Nanobody edits against a PIN domain protein

The target is a PIN domain-containing protein from Asticcacaulis.

Target sequence: MTAVLDSSAVLALLWREKGCDIVETYLRDAMISTINLAEVYTKCTERSVDPGVVASVLAKQSVTIVDFSAPQALLAGKLRQQTKALGLSLGDRACLAVAMMERATVVTADKPWANVGLNLKIVVIR

Starting nanobody, numbered sequentially along the chain: QVQLVESGGGLVQAGDSLRLSCAASGRTYSLIQMAWFRQAPGKEREFVAAISLLGGNTYYADSVRGRFTISKDNAKNTVNLRMNSLKSEDTAIYYCAAAEWVFLSLIGRPEEYDYWGQGTQVTVSS

Co-folded model of the target and the binder:
């Protein structure tokens, strides 16, 4: 099973928030967009945590880092209409774009994603 | 390379308290899990307590729950084990261990920990 992680899922994993055990079950063969990785690094910096901890955890679990490509950018832009009412950010839409192109399951801690109405499997961890 | 050094062991009487410390040095930025294990003569190494360094979550073996407290001191890069109401059965060599990541279901498994100290003796006389 191939999963794509948004930033909220990775943060829940690292800080052992509610649902982190669910994220753990999806880590094998998981992916993360460089956009979402930047969001995780930003949160680490804000909390005075060395971002190297993220790289170490992702590498140990063999998580694939997916560069944000021009086709993904176009798809993320097209997703605005379907996601605007739910308040999904550009970073959220980048995650969804990777999931759509890879036909992957989305793993997120954000409850509104359950209502996105896309043809995707979305796991909301809490 | 990470080096772990335990201190604080000694000879005490049943009912006494003792505090163990584990100092981590070297490339510690990637460590997010630390734990204490112990080994009595003729027995296998057993889990005592663990702490997640980012979120501070703590985990205990049933045999020590309510008597032992694991904590961290981020300023000194140390993890402490406060042992109250000591029993003769607590007599063992206590080892500090650390890892970059350990799944929650495996937190008590010695083989999941990458780095180990040399151990400190705790002897509880009746």
């Amino acid at each position: 099973m191939t999963a794509v992680l948004d930033s909220s899922a990775v943060l829940a994993l690292l800080w052992r928030e509610k649902g982190c055990d669910i994220v753990e079950t999806y880590l094998r063969d998981a992916m993360i967009s460089t956009i979402n990785l930047a969001e995780v690094y930003t949160k680490c910096t804000e909390r005075s945590v060395d971002p190297g901890v993220v790289a170490s955890v992702l590498a140990k679990q063999s998580v694939t880092i997916v560069d944000f490509s021009a086709p993904q950018a176009l798809l993320a832009g097209k997703l605005r209409q379907q996601t605007k009412a739910l308040g999904l950010s550009l970073g959220d839409r980048a995650c969804l774009a990777v999931a759509m192109m890879e036909r992957a399951t989305v793993v997120t801690a954000d409850k509104p994603w359950a209502n996105v109405g896309l043809n995707l499997k979305i796991v909301v961890i809490r | 390379q990470v080096q772990l050094v335990e201190s604080g062991g000694g000879l005490v009487q049943a009912g006494d308290s003792l505090r163990l410390s584990c100092a981590a040095s070297g490339r510690t930025y990637s460590l997010i899990q630390m734990a204490w294990f112990r080994q009595a003569p003729g027995k296998e190494r057993e889990f005592v307590a663990a702490i997640s360094l980012l979120g501070g979550n703590t985990y205990y073996a049933d045999s020590v729950r309510g008597r032992f407290t694991i904590s961290k001191d981020n300023a000194k890069n140390t993890v402490n084990l406060r042992m109250n109401s000591l029993k003769s059965e607590d007599t063992a060599i206590y080892y500090c261990a650390a890892a970059e990541w350990v799944f929650l279901s495996l937190i008590g498994r010695p083989e999941e920990y990458d780095y180990w100290g040399q151990g400190t003796q705790v002897t509880v006389s009746s």

All structures and binding effects here come from computer prediction, not laboratory measurement.

How does the L54I variant compare with the starting binder in affinity for the target? Prediction: It matches it closely. In CDR2, L54 rests against target L14, W15 and V49. Isoleucine trades L14 for V53, and binder S52 loses its hydrogen bond to target R16. Either hydrophobic side chain seems to suit this patch. The starting design remains the current lead.

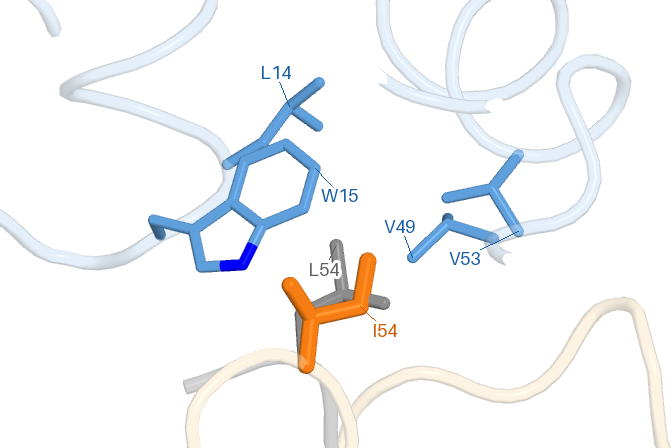
L54I beside target L14, W15, V49 and V53, with the old side chain gray, the new one orange and target residues blue. Only one of the repeated predictions is pictured each time, with dashes for its possible hydrogen bonds; only those that persist from model to model count as bonds in the text.

How would L54Q change the binder's engagement with the target? Prediction: It weakens engagement. The model cannot place this variant reliably. A polar amide is probably a poor substitute for leucine against the hydrophobic surface of target L14, W15 and V49.

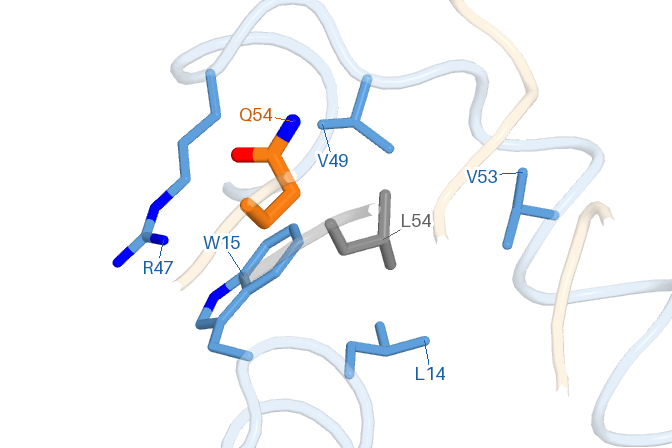
L54Q with target L14, W15, R47, V49 and V53.

What would you expect if G55Y were applied to the binder? Prediction: Expect weaker binding, likely. G55, also in CDR2, only grazes target W15. With tyrosine the binding arrangement becomes uncertain, perhaps because the loop has little room for a side chain here.

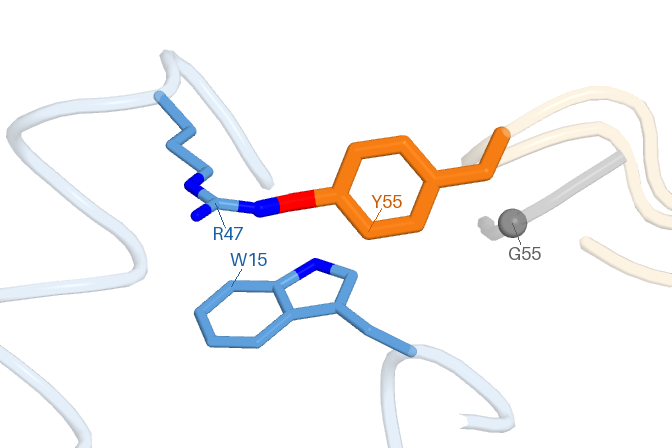
G55Y with target W15 and R47.

Is G55N likely to make the binder stickier toward the target? Prediction: No, likely less sticky. Asparagine is much smaller than tyrosine, yet it too leaves the complex poorly defined. The loop beside target W15 may need glycine's tiny size or its backbone freedom.

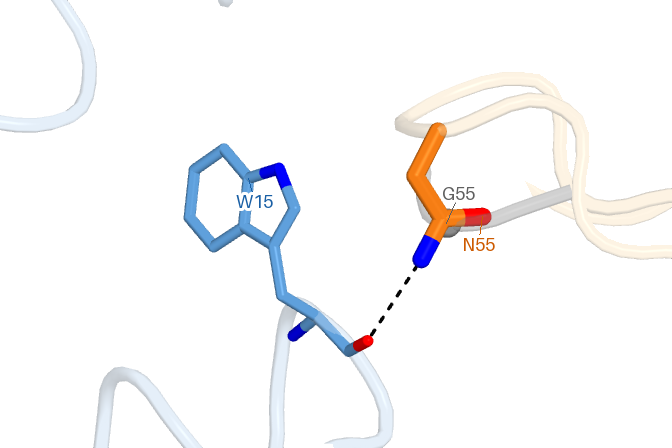
G55N with target W15.

Is binding better after S30R+L54I, or not? Prediction: Better, yes. In CDR1, S30 hardly reaches target V53, whereas the long, positive arginine forms a salt bridge with target D50 and lies against G52. I54 keeps target L14 and V49 but gives up W15, and the bond from binder S52 to target R16 disappears. Since L54I alone changed little, arginine probably supplies the gain. Both edits enter the current lead.

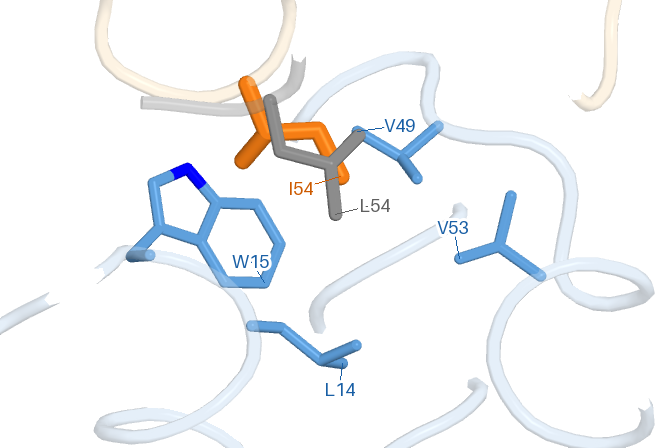
L54I, from the S30R+L54I variant, with target L14, W15, V49 and V53.

If the binder carried W101I, would its binding get stronger? Prediction: No, it would weaken sharply. In CDR3, W101 sits against the helical target residues L13, L14 and V57. Isoleucine yields no dependable placement. It is hydrophobic too, but its short, branched shape probably cannot cover this surface as a ring does.

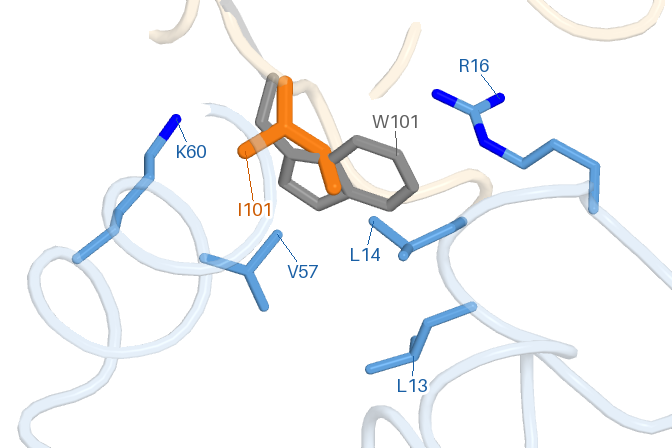
W101I with target L13, L14, R16, V57 and K60.

How does the S52K variant compare with the current lead in affinity? Prediction: It falls far short. S52 in CDR2 lies just within reach of target R16. Lysine would bring a long, positive side chain near that positive arginine, so repulsion or crowding may explain why the model finds no convincing complex.

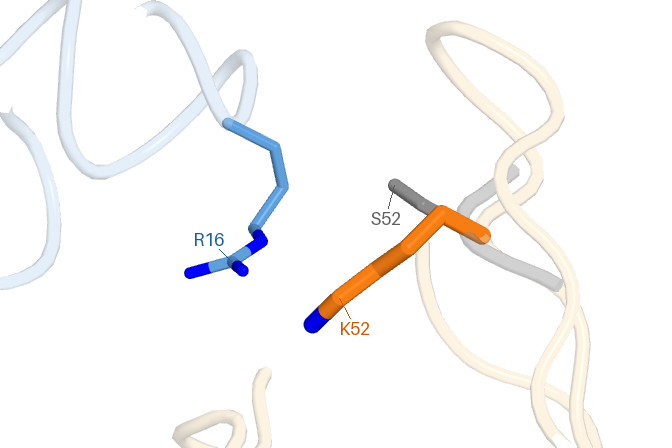
S52K with target R16.

How would G55I+Y59L change engagement with the target? Prediction: They weaken it. These CDR2 positions start with only marginal contact, G55 with target W15 and Y59 with target R16, and the variant cannot be positioned with confidence. The result fits the earlier glycine replacements, but the share due to Y59L is unknown.

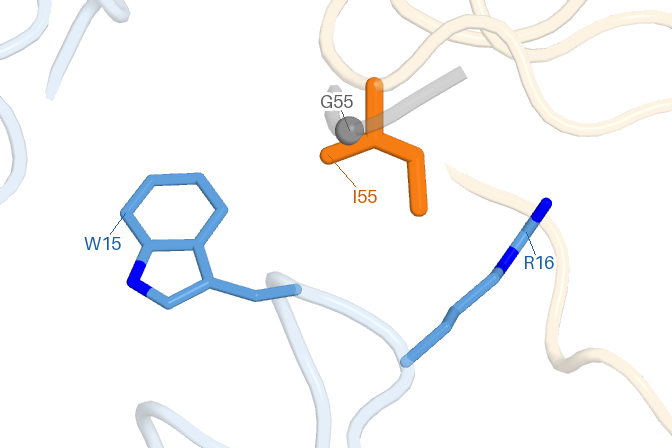
G55I, from the G55I+Y59L variant, with target W15 and R16.

What would you expect from W101F+F103G? Prediction: Expect much weaker binding. One edit shrinks the ring against target L13, L14 and V57. The other removes the CDR3 ring that lies along target E24, L27 and Q61. No reliable arrangement emerges, and this variant alone cannot separate the edits' effects.

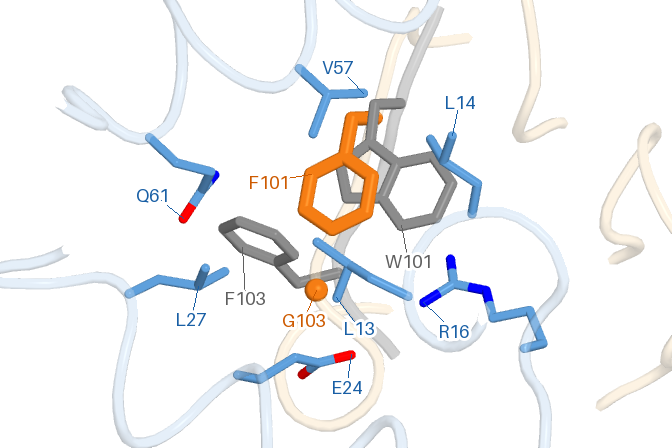
W101F+F103G with target L13, L14, R16, E24, L27, V57 and Q61.

Is Y29V+S52Q likely to make the binder stickier? Prediction: No, likely less sticky. In CDR1, valine retains just a trace of Y29's contact with target D50. Q52 now lies against target R16 and hydrogen-bonds to it and to the L14 backbone. Binder Y59 also bonds to R16, and binder F103 reaches target L13. Losing the tyrosine may outweigh these additions, though neither edit is tested alone.

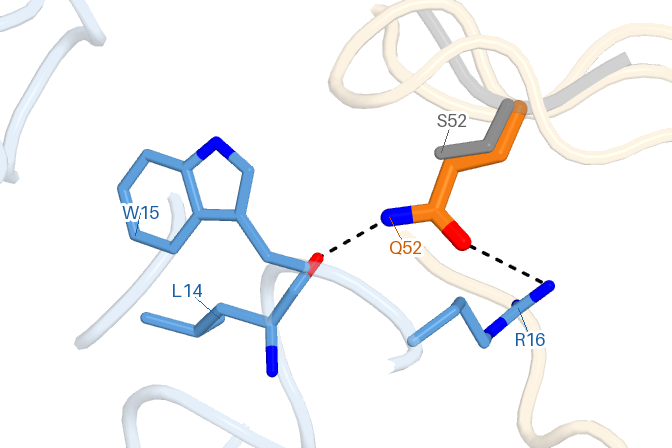
S52Q, from the Y29V+S52Q variant, with target L14, W15 and R16.

Is binding better after W101F alone, or not? Prediction: Better, yes, and this becomes the current lead. Phenylalanine meets the same target residues as tryptophan, L13, L14 and V57, so the contacts do not explain the gain. Set beside W101I, it suggests that a flat aromatic ring matters here. It also points to F103G as the likely source of harm in W101F+F103G.

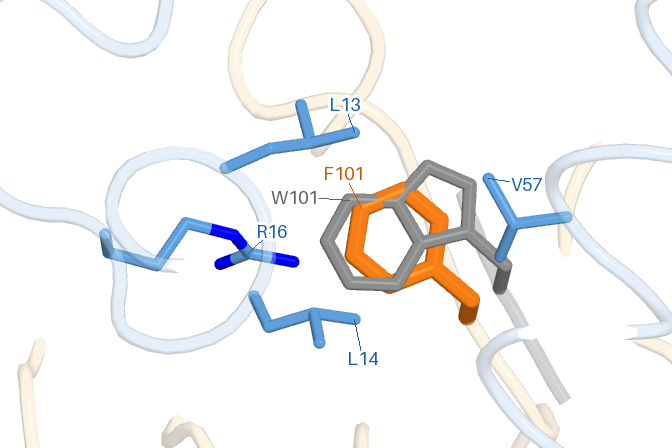
W101F with target L13, L14, R16 and V57.

If the binder carried R30Y, would its binding get stronger? Prediction: No, it would weaken instead. In the current lead, R30 rests against target D50 and G52, while tyrosine meets S56 instead. Binder I54 and F101 both lose target L14, and binder S105 loses a hydrogen bond to target E24. New contacts, binder F101 with target Q61 and a salt bridge from binder D114 to target K60, apparently do not compensate. Arginine may hold the binder in a better position beside the acidic D50.

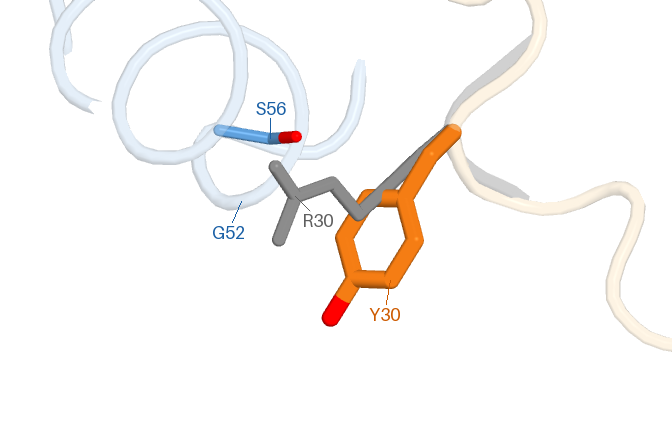
R30Y with target G52 and S56, the old binder overlaid on the new pose.

How does the Q33D variant compare with the current lead in affinity? Prediction: It outperforms it. Q33 in CDR1 hydrogen-bonds to target R16, and aspartate turns that link into a salt bridge. Pairing the arginine with an opposite charge is the likely benefit. Q33D joins the current lead.

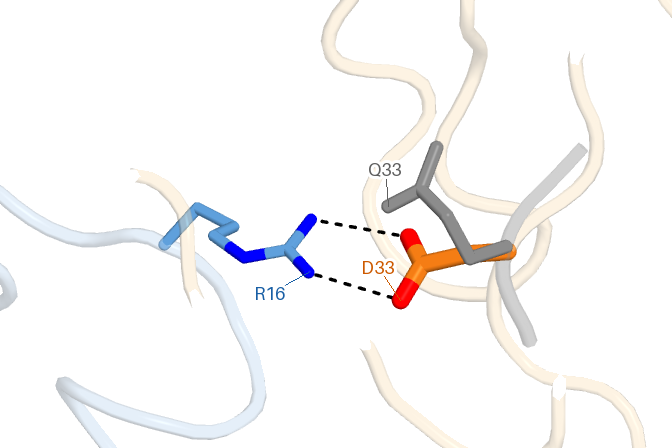
Q33D with target R16.

How would N57P change engagement with the target? Prediction: It strengthens engagement. N57 in CDR2 only skims target W15 and R16, whereas proline settles against R16. Binder I54 gains a backbone hydrogen bond to target W15, binder Y59 closes onto R16, and binder F103 reaches target V57. Proline restricts the backbone and may hold the loop in a shape that fits. This edit is carried forward too.

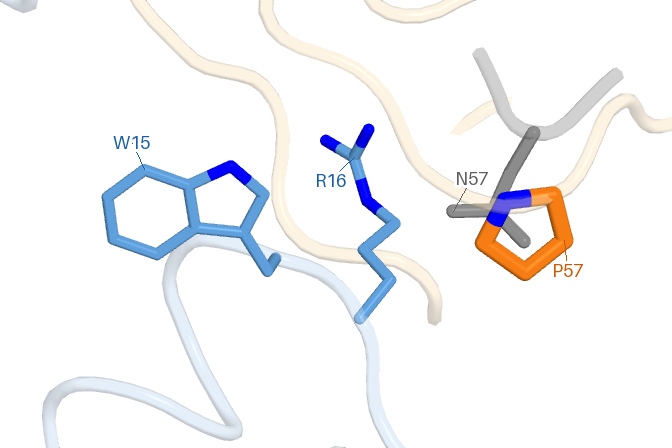
N57P with target W15 and R16.

What would you expect if L104G were applied to the binder? Prediction: Expect weaker binding, likely. L104 in CDR3 leans on target C20, and its backbone hydrogen-bonds to target E24. Glycine keeps only faint contact with R16 and E24, and neighbouring binder S105 also loses its backbone bond to E24. The leucine probably both supplies hydrophobic contact and steadies the loop for those bonds.

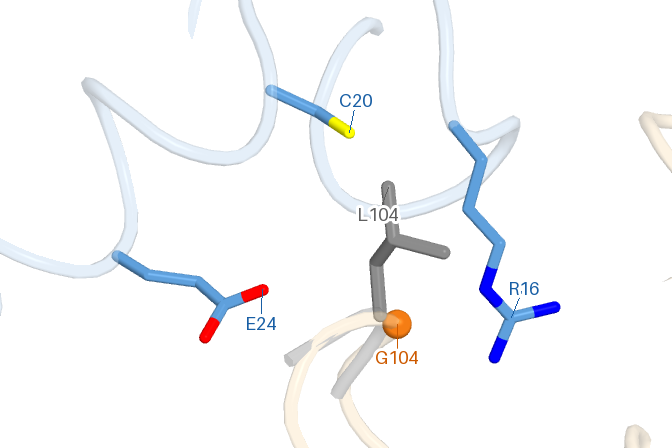
L104G with target R16, C20 and E24.

The best design overall carries S30R+Q33D+L54I+N57P+W101F. It is predicted to bind far better than the starting nanobody, with a confidently modelled interface.

Final sequence: QVQLVESGGGLVQAGDSLRLSCAASGRTYRLIDMAWFRQAPGKEREFVAAISLIGGPTYYADSVRGRFTISKDNAKNTVNLRMNSLKSEDTAIYYCAAAEFVFLSLIGRPEEYDYWGQGTQVTVSS

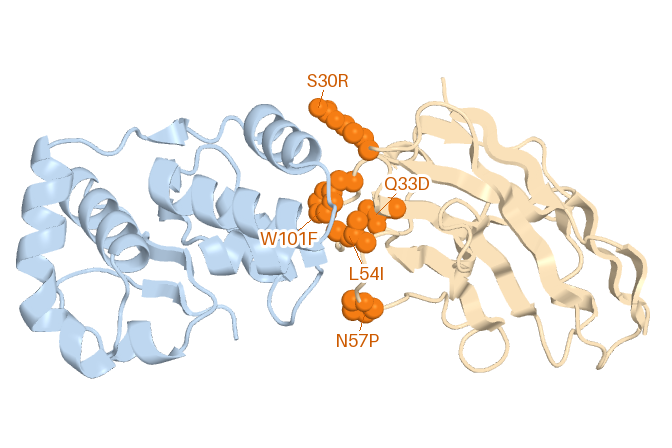
The whole final complex, with the target pale blue, the binder pale orange and side chains that differ from the start shown as orange spheres.

What does this target want from a binder? The predictions favor hydrophobic cover for its helices. That means an aromatic ring at binder position 101, preferably phenylalanine, against target L13, L14 and V57; F103 across target L13, E24, L27, V57 and Q61; and leucine or isoleucine at 54 against target L14, W15 and V49. Binder L104 meets target C20 and, with S105, hydrogen-bonds to target E24.

Around the target's loops, the predictions favor complementary charge and close fit. Target R16 takes a salt bridge from binder D33, a backbone hydrogen bond from V102, and contact from P57 and Y59. Near target D50, G52 and V53, arginine is preferred at binder position 30, flanked by Y29 and I32, although the final model shows it making close contact without its earlier salt bridge.

The predictions argue against glutamine at 54, lysine at 52, isoleucine at 101, tyrosine at 30 and replacing G55. They also disfavor stripping away the side chain of L104 and, judging from paired edits only, that of F103 or the ring of Y29.